# Side-chain swaps in a minibinder against an amidohydrolase-related protein

A phenylalanine on one of the target's helices marks this site, beside a strand that offers its backbone for pairing. The target is an amidohydrolase-related domain-containing protein from unclassified Gemmatimonadota, and the binder has 67 residues.

Target sequence: MPISAGDLIELLDAAGIRRALVLSVAYMYGSPNRPPVENEYEKVRAENDWTSQQLARFPDRLRGFCRFNPLKEYALAELTRCASDPQLHFGIKLHFGNSDVDLHNPQHVDLLRRVFRAANEHRMAIVVHMRSSVTPTVAMKPGFS

Starting binder: MKMKIKITDDKDPDKDIELVFIGNYDVDTVLKIMKDVRDNNPGKIIIGDTSDAEEFDNSFEKHLFPD

This is the structural model for those sequences.
């Protein structure tokens, strides 16, 4: 059962924390490791909307980021929708493991480029979680920047 | 742009990496940094410099709460 904004505020008060960034779990609906769900995008929107509704109860203390799988055809539509949301327009949070993003796949990189350009145009922050590779340490070469 | 990279996991060959970018960032640079960090596992927490971490945290708070 998801924690309510009121429950979160009680925890923050007990910890002496004034402000927090809150993230939804909407990106999980697009995971390639789960069966496709009916009306997937509607469920992604509902998750982000529920988060937005909770944050709106404490707008001076709670802000949030939009979450979605960046490889999905609806990624730009959801990003744009969140960019107009008073509680979620501050950024996007992506999880490359749950979204099965492969930075060595040029198609994935092209999809990410579109998402990151849209985020930058809307002045949204980018937060990415990923895991490192276990393959050998690669020495940085001159001009790699 | 301002960025923070956190890599945690002492001695684990697979590490959790969190990257945060704020400001007017260059998308091709962001993607290049993500690839380099993914491929180059330094095995330490990158954000431990007190001055760099404090400056980033202040900028991030201002991004989230500009007033």
């Amino acid at each position: 059962m998801p924690i309510s904004a009121g429950d979160l505020i009680e925890l923050l008060d007990a910890a002496g924390i004034r402000r927090a960034l809150v993230l939804s779990v909407a990106y999980m609906y697009g995971s390639p490791n789960r069966p496709p769900v009916e009306n997937e995008y509607e469920k992604v929107r509902a998750e982000n909307d529920w988060t937005s509704q909770q944050l709106a109860r404490f707008p001076d203390r709670l802000r949030g980021f939009c979450r979605f799988n960046p490889l999905k055809e609806y990624a730009l539509a959801e990003l744009t929708r969140c960019a107009s949301d008073p509680q979620l327009h501050f950024g996007i949070k992506l999880h490359f493991g749950n979204s099965d993003v492969d930075l060595h796949n040029p198609q994935h990189v092209d999809l990410l480029r579109r998402v990151f350009r849209a985020a930058n145009e809307h002045r949204m922050a980018i937060v990415v979680h990923m895991r490192s590779s276990v393959t050998p340490t690669v020495a940085m070469k001159p001009g790699f920047s | 742009m301002k960025m923070k990279i956190k890599i945690t996991d002492d001695k684990d060959p697979d590490k959790d990496i969190e990257l945060v970018f704020i400001g007017n960032y260059d998308v091709d640079t962001v993607l290049k940094i993500m690839k380099d960090v993914r491929d180059n596992n330094p095995g330490k927490i990158i954000i431990g410099d007190t001055s760099d971490a404090e400056e980033f945290d202040n900028s991030f708070e201002k991004h989230l709460f500009p007033d």

The binder's first helix covers that phenylalanine, Phe116. Its second strand pairs with the target's Ile126 to Ser132, and its second helix reaches the target's Leu21, Phe65 and Phe90. All structures and effects on binding are computed estimates, untested by experiment.

Swaps always refer to the binder, and residues numbered above 67 always belong to the target. Each variant is built on the reference, initially the starting design, and its swaps are carried forward only if predicted binding improves.

## 1. F21I/K35W/F65V

The binder's strand residue Phe21 pairs with Ile126, its helical Lys35 touches Val109, and its tail residue Phe65 lies against the target's Arg19, Arg61 and Arg63. Put simply, these swaps are predicted to make the binder stick far less tightly. No reliable bound structure emerges. Losing two aromatic faces may matter, but the swaps cannot be separated.

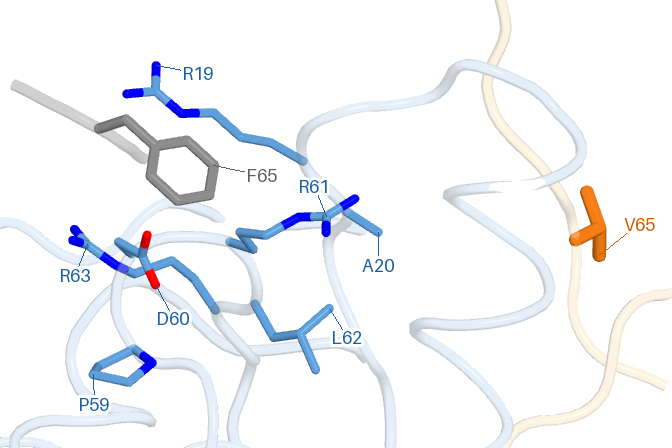
F65V overlaid on the earlier pose near the target's Arg19, Arg61 and Arg63, with the old side chain gray, the new one orange and target residues blue. Here and below, any dashes link polar atoms that lie close in one sampled model; the text counts only contacts that most of the models share.

## 2. D14S/Y25F/D28P

The binder's Asp14 and Asp28 form salt bridges with Arg131 and Arg113, while its loop residue Tyr25 hydrogen-bonds to the backbone of Asn120 and Met124. The variant shows much poorer predicted binding. Both bridges go, and phenylalanine lacks the hydroxyl for those backbone bonds. Proline may also distort the first helix, where Leu31 loses the target's Leu112.

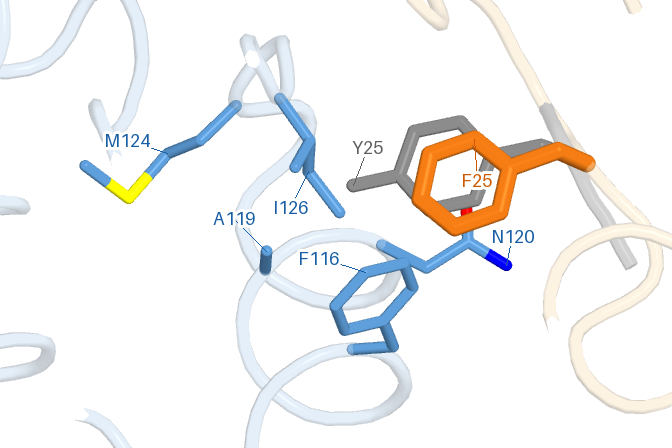
Y25F beside the target's Asn120, Met124 and Ile126.

## 3. D14S/R38L

The binder's Asp14 pairs with Arg131, and its Arg38, late in the first helix, rests against Leu103, Met130 and Ser133. Predicted consequence: preserved binding. Serine hydrogen-bonds to Arg131, and leucine still reaches Leu103 and Met130. Neither charge seems essential, which makes D14S an unlikely culprit in variant 2.

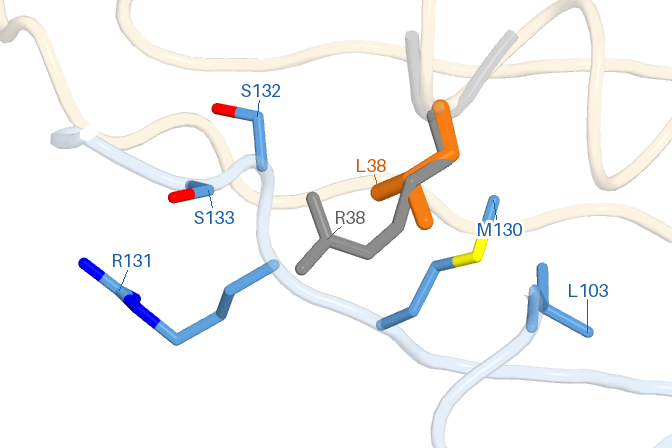
R38L near the target's Leu103, Met130 and Ser133.

## 4. L19V/D28Y/F65E

The binder's strand residue Leu19 pairs with Val128 and touches Met130, its Asp28 bridges to Arg113, and its Phe65 meets the target's arginine cluster. With these swaps applied, predicted binding is sharply reduced. The complex cannot be modeled with confidence, so contacts offer no explanation. A glutamate aimed at the arginines does not rescue this combination.

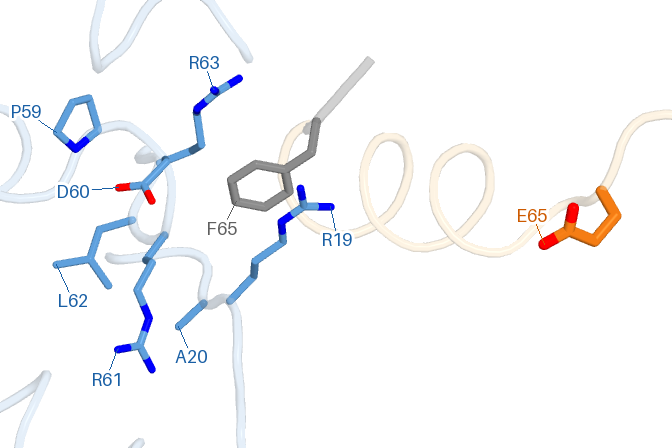
F65E overlaid on the earlier pose near the target's Arg19, Arg61 and Arg63.

## 5. D28A/E61L

The binder's Asp28 and Glu61, one on each helix, form salt bridges with the target's Arg113 and Arg19. Swapping in alanine and leucine is expected to leave a far weaker binder. The model finds no dependable placement. Removing both acids plausibly leaves those arginines without partners, though neither loss is isolated.

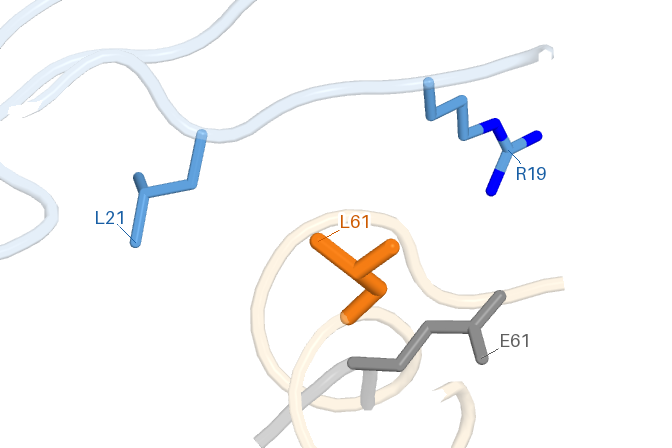
E61L near the target's Arg19 and Leu21.

## 6. F21Q/M34L/D36K

The binder's Phe21 lies against Ile126, and its helical Met34 nestles among Phe96, Phe116 and Val128. Its Asp36 has no lasting target partner. This variant is predicted to be a looser binder than the reference. Glutamine keeps the strand pairing and bonds to Asn120, but the binder's Asn24 and Tyr25 each lose a hydrogen bond to that residue. Leucine keeps methionine's contacts and lysine stays unengaged, so the disturbance around Asn120 may be the cost.

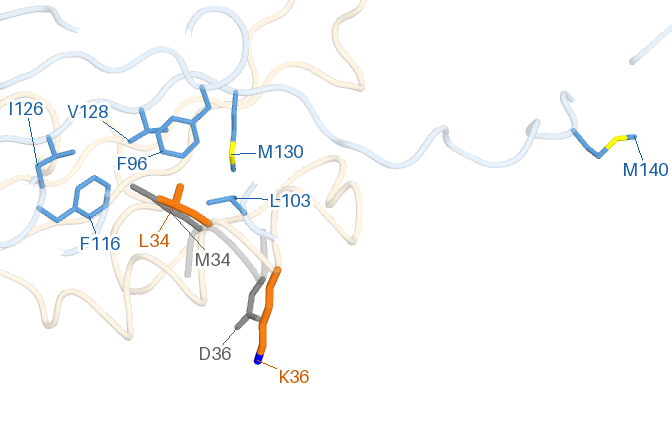
M34L/D36K with the target's Phe96, Phe116, Val128 and Met130.

## 7. P13G/D16E/F65W

The binder's loop residue Pro13 touches Val134, its strand residue Asp16 meets His129 and bridges to Arg131, and its Phe65 lies among the target's arginines. Put simply, these swaps make the binder stick more tightly in the model, and this variant becomes the reference.

Glycine gives up Val134. The longer glutamate keeps the bridge and adds a hydrogen bond to His129, while the binder's Asp10 also reaches Arg131. Tryptophan contacts the target's Arg19, Ala20 and Arg63, and its broad ring probably suits flat arginine groups. The credit cannot be divided.

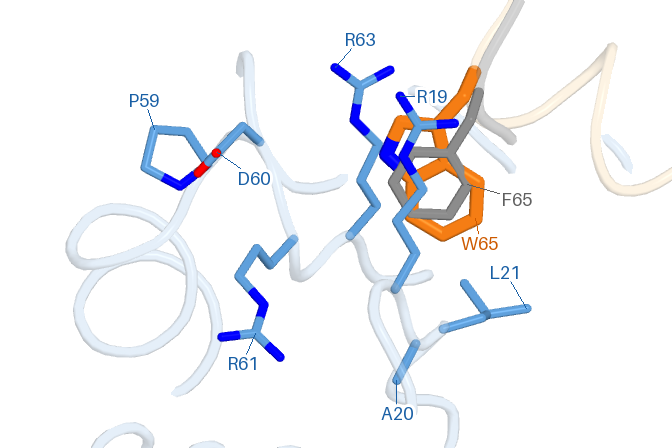
F65W near the target's Arg19, Ala20 and Arg63.

## 8. I17L/H63M/L64Y

The binder's Ile17 pairs with Met130. On its second helix, His63 bonds to the Phe90 backbone and Leu64 sits among the target's Leu21, Phe65 and Phe90. The variant shows poorer predicted binding. Leucine preserves the strand contacts, and tyrosine bonds to Phe90 where methionine cannot. However, the binder's Phe60 loses the target's Phe65, suggesting that the larger ring crowds this patch.

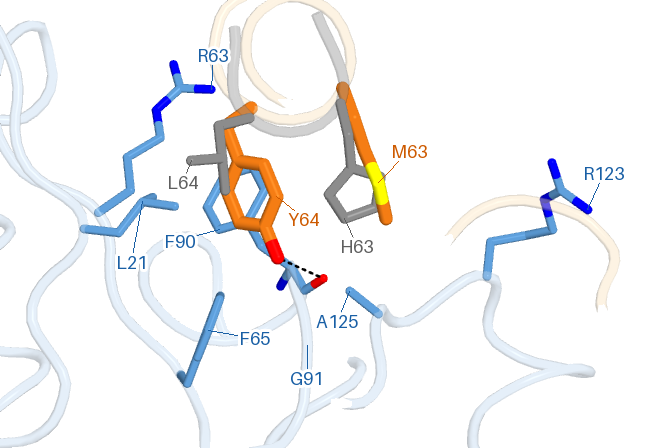
L64Y/H63M near the target's Leu21, Phe65, Phe90 and Ala125.

## 9. K15S/V30W

The binder's strand residue Lys15 pairs with and leans against Ser132, and its helical Val30 touches Phe116. Predicted consequence: greatly weakened binding. Serine keeps only the backbone bond. Tryptophan reaches Ile126 as well as Phe116, but the binder's Asn24 and Lys35 lose Asn120 and Val109. The bulky ring may be wedging the helix out of position.

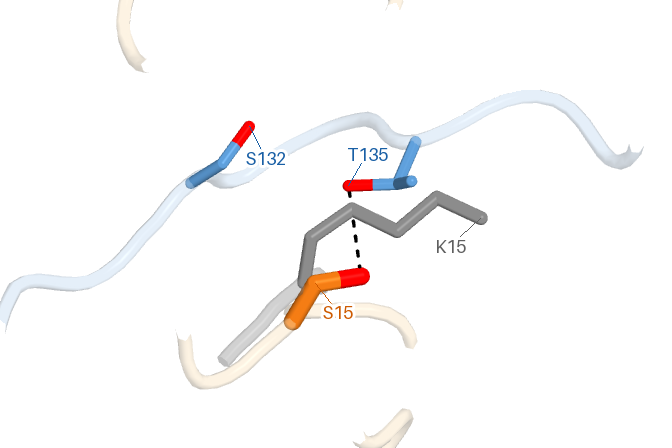
K15S beside the target's Ser132 and Thr135.

## 10. E16F/V27T/K35Q

The binder's Glu16 engages His129 and Arg131, its Val27 touches Arg113, Phe116 and Arg117, and its Lys35 meets Val109. With these swaps applied, binding is presumably maintained. Phenylalanine lies against Arg131, threonine retains Phe116, and glutamine bonds to the Leu103 backbone. New contacts may offset lost ones, and an acid at position 16 appears optional.

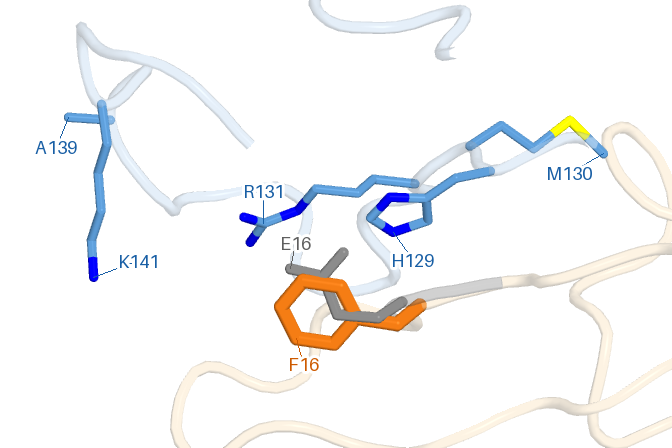
E16F near the target's His129 and Arg131.

## 11. D14T/I17F

The binder's Asp14 bridges to Arg131 and touches Ser133, while its Ile17 lies against Met130 and Ser132. Swapping in threonine and phenylalanine should leave an equally good binder, by prediction. Threonine only grazes the target, and the ring meets Arg131 and Ser132. Backbone bonds form from the binder's Lys15 to Ser132 and from its Arg38 to Ser133, perhaps compensating for the lost bridge.

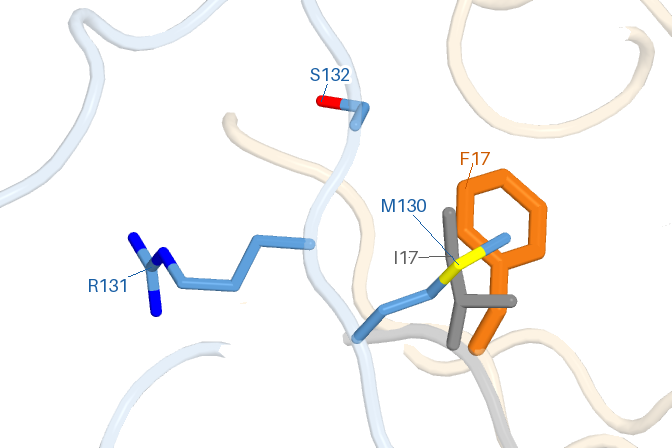
I17F beside the target's Met130, Arg131 and Ser132.

## 12. D10N/E18I

Asp10, on the binder's first strand, bridges to Arg131, and Glu18, on its second, touches Val127. The result is predicted to bind as tightly as the reference. Both new side chains merely brush the target, and the binder's Glu16 no longer rests against His129. These contacts seem to contribute little.

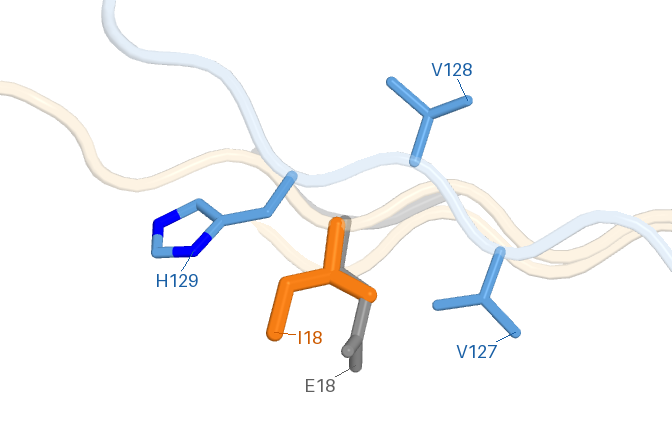
E18I near the target's Val127, Val128 and His129.

## 13. M34Q/L64R

The binder's Met34 sits among Phe96, Phe116 and Val128, and its Leu64 among the target's Leu21, Phe65 and Phe90. Put simply, this pair is predicted to make the binder stick far less tightly. Glutamine loses Val128, arginine finds no stable partner, and the binder settles in a different position. Polar groups probably suit these oily patches poorly, and fresh bonds to Lys93, Ser132 and Ser133 do not make up the loss.

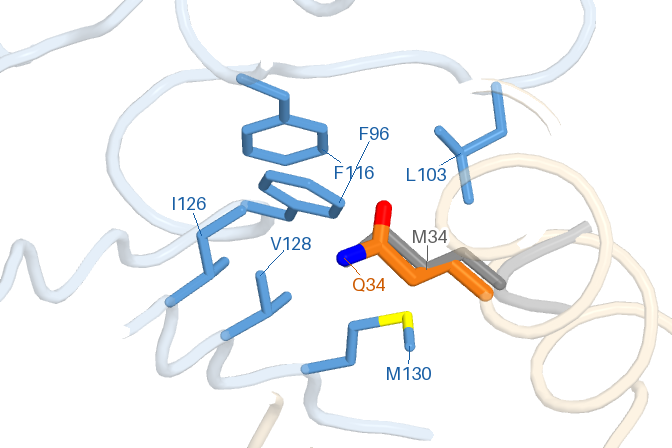
M34Q among the target's Phe96, Phe116 and Val128.

## 14. D14I/I17Y

The binder's Asp14 contacts Arg131 and Ser133, and its Ile17 contacts Met130 and Ser132. The variant shows better predicted binding and becomes the reference.

Isoleucine rests against Val134, while tyrosine keeps only the backbone pairing with Met130. The binder's Met34 now reaches Met130, and its Lys15 and Arg38 gain backbone bonds to Ser132 and Ser133. The salt bridges to Arg131 all disappear. Variant 11 gains the same backbone bonds without improving, so the new nonpolar contacts are the likelier explanation, though neither swap is tested alone.

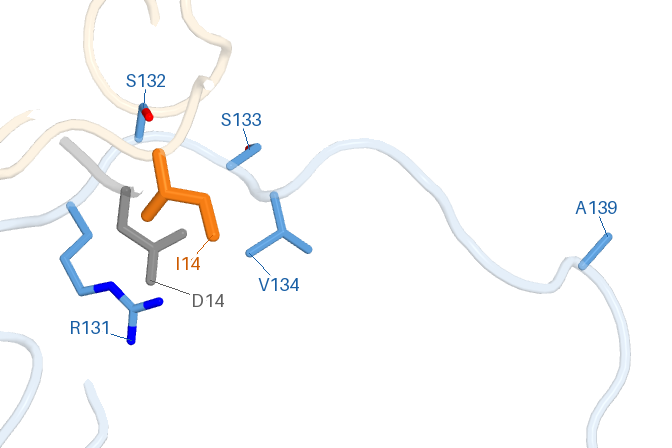
D14I near the target's Arg131, Ser133 and Val134.

## 15. V30I/R38S/P42A

The binder's Val30 touches Phe116, its Arg38 touches Leu103 and bonds to Ser133, and its loop residue Pro42 makes no regular contact. Predicted consequence: preserved binding. Isoleucine stays against Phe116, apparently a small enough enlargement to fit, and alanine remains unengaged. Serine loses Leu103 but keeps the Ser133 bonds, which run through the binder's backbone.

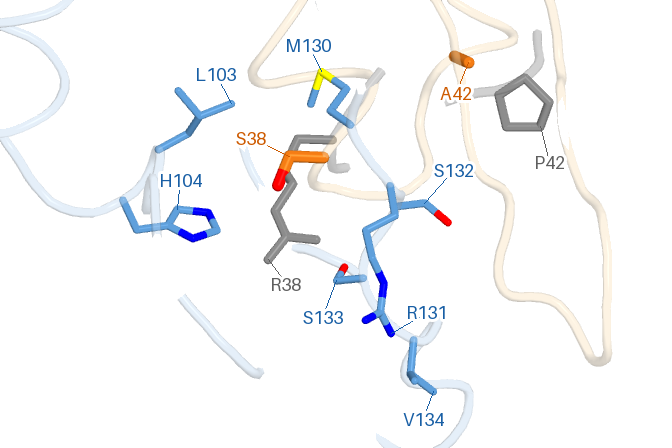
R38S/P42A with the target's Leu103, Ser132 and Ser133.

## 16. L19I/Y25L

The binder's Leu19 touches Met130, and its Tyr25 bonds to Asn120 and Met124. With these swaps applied, binding is presumably reduced. Isoleucine stays paired with Val128 but loses Met130. Leucine cannot make the hydroxyl's bonds, echoing variant 2, and the binder's Asn24 also releases Asn120. Either swap could be responsible.

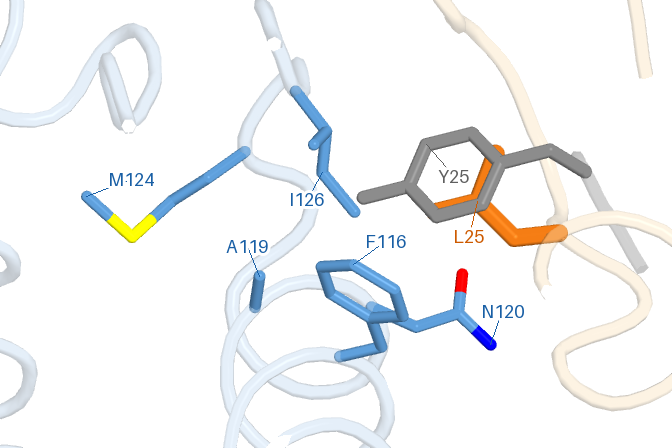
Y25L beside the target's Asn120, Met124 and Ile126.

## 17. V20A/R38S

The binder's strand residue Val20 touches Val127, and its Arg38 meets Leu103 and Ser133. Swapping in alanine and serine is expected to leave an equally good binder. Alanine only skims Ile126 and Val127, while serine keeps a backbone bond to Ser133. Neither original side chain appears to bear much load.

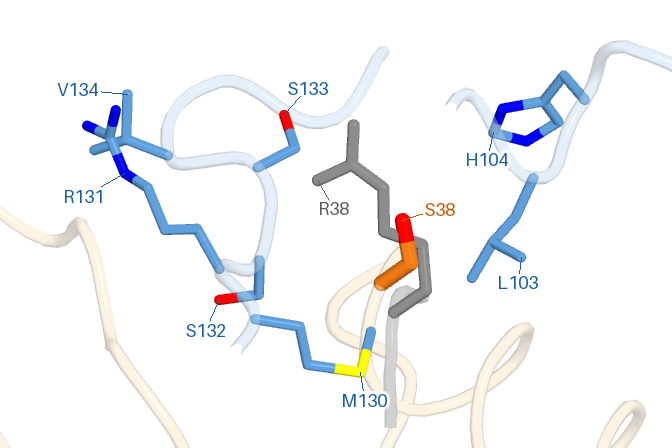
R38S near the target's Leu103 and Ser133.

## 18. L19I/R38S

The binder's Leu19 meets Val128 and Met130, and its Arg38 meets Leu103 and Ser133. This combination is predicted to be a looser binder than the reference. Isoleucine keeps both partners and serine keeps Ser133, so the contacts do not readily explain the drop. Since R38S is tolerated in variants 15 and 17, suspicion falls on L19I. Branching next to the backbone may fit poorly here, consistent with variants 4 and 16.

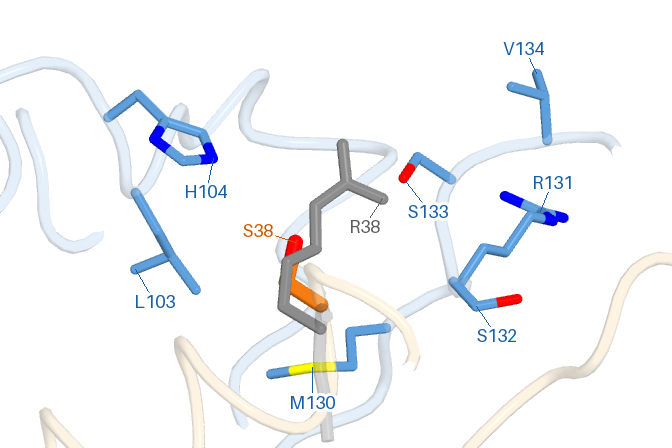
R38S with the target's Leu103, Met130 and Ser133.

## 19. M34F/R38S/N40G

The binder's Met34 contacts Phe96, Phe116, Val128 and Met130, its Arg38 meets Leu103 and Ser133, and its loop residue Asn40 touches Ser132. Put simply, the modeled binder sticks just as before. Phenylalanine keeps methionine's partners and adds Leu103, serine bonds to Ser132 and Ser133, and glycine makes only faint contact. The pocket seems to accept a ring, but any gain may be offset as the binder's Ile14 and Lys15 lose their hold on Val134 and Ser132.

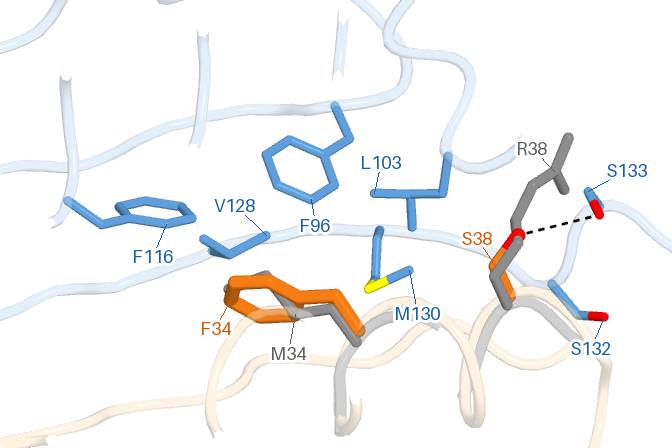
R38S/M34F among the target's Phe96, Leu103, Phe116 and Ser133.

## What this target wants

The best design is variant 14, carrying P13G/D14I/D16E/I17Y/F65W. Its interface is modeled with confidence, and it is predicted to bind far better than the start.

Final binder: MKMKIKITDDKDGIKEYELVFIGNYDVDTVLKIMKDVRDNNPGKIIIGDTSDAEEFDNSFEKHLWPD

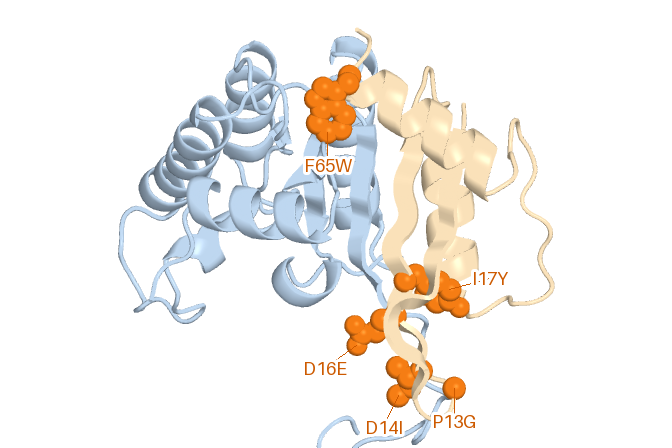
The final complex, with the target pale blue, the binder pale orange and side chains that differ from the start as orange spheres.

The predictions favor backbone pairing from binder positions 15, 17, 19 and 21 to the target's Ser132, Met130, Val128 and Ile126. On that strand they favor leucine over isoleucine or valine at 19, and phenylalanine at 21. Isoleucine at 14 works well alongside tyrosine at 17, while salt bridges to Arg131 appear dispensable.

Around the target's Phe116, the models favor a compact nonpolar residue at binder position 30, Leu31 beside it, and methionine or phenylalanine at 34. The binder's Tyr25 hydroxyl and Asp28 charge look worth keeping, since every variant that removes either fares worse, though always with other swaps. At the binder's far end, the preference is leucine at 64 and a large aromatic at 65 against the target's arginines. Positions 16, 18, 20 and 38 appear tolerant.

The predictions argue against proline in the first helix, excess bulk at 30 or 64, and polar side chains in the nonpolar patches beneath 34 and 64.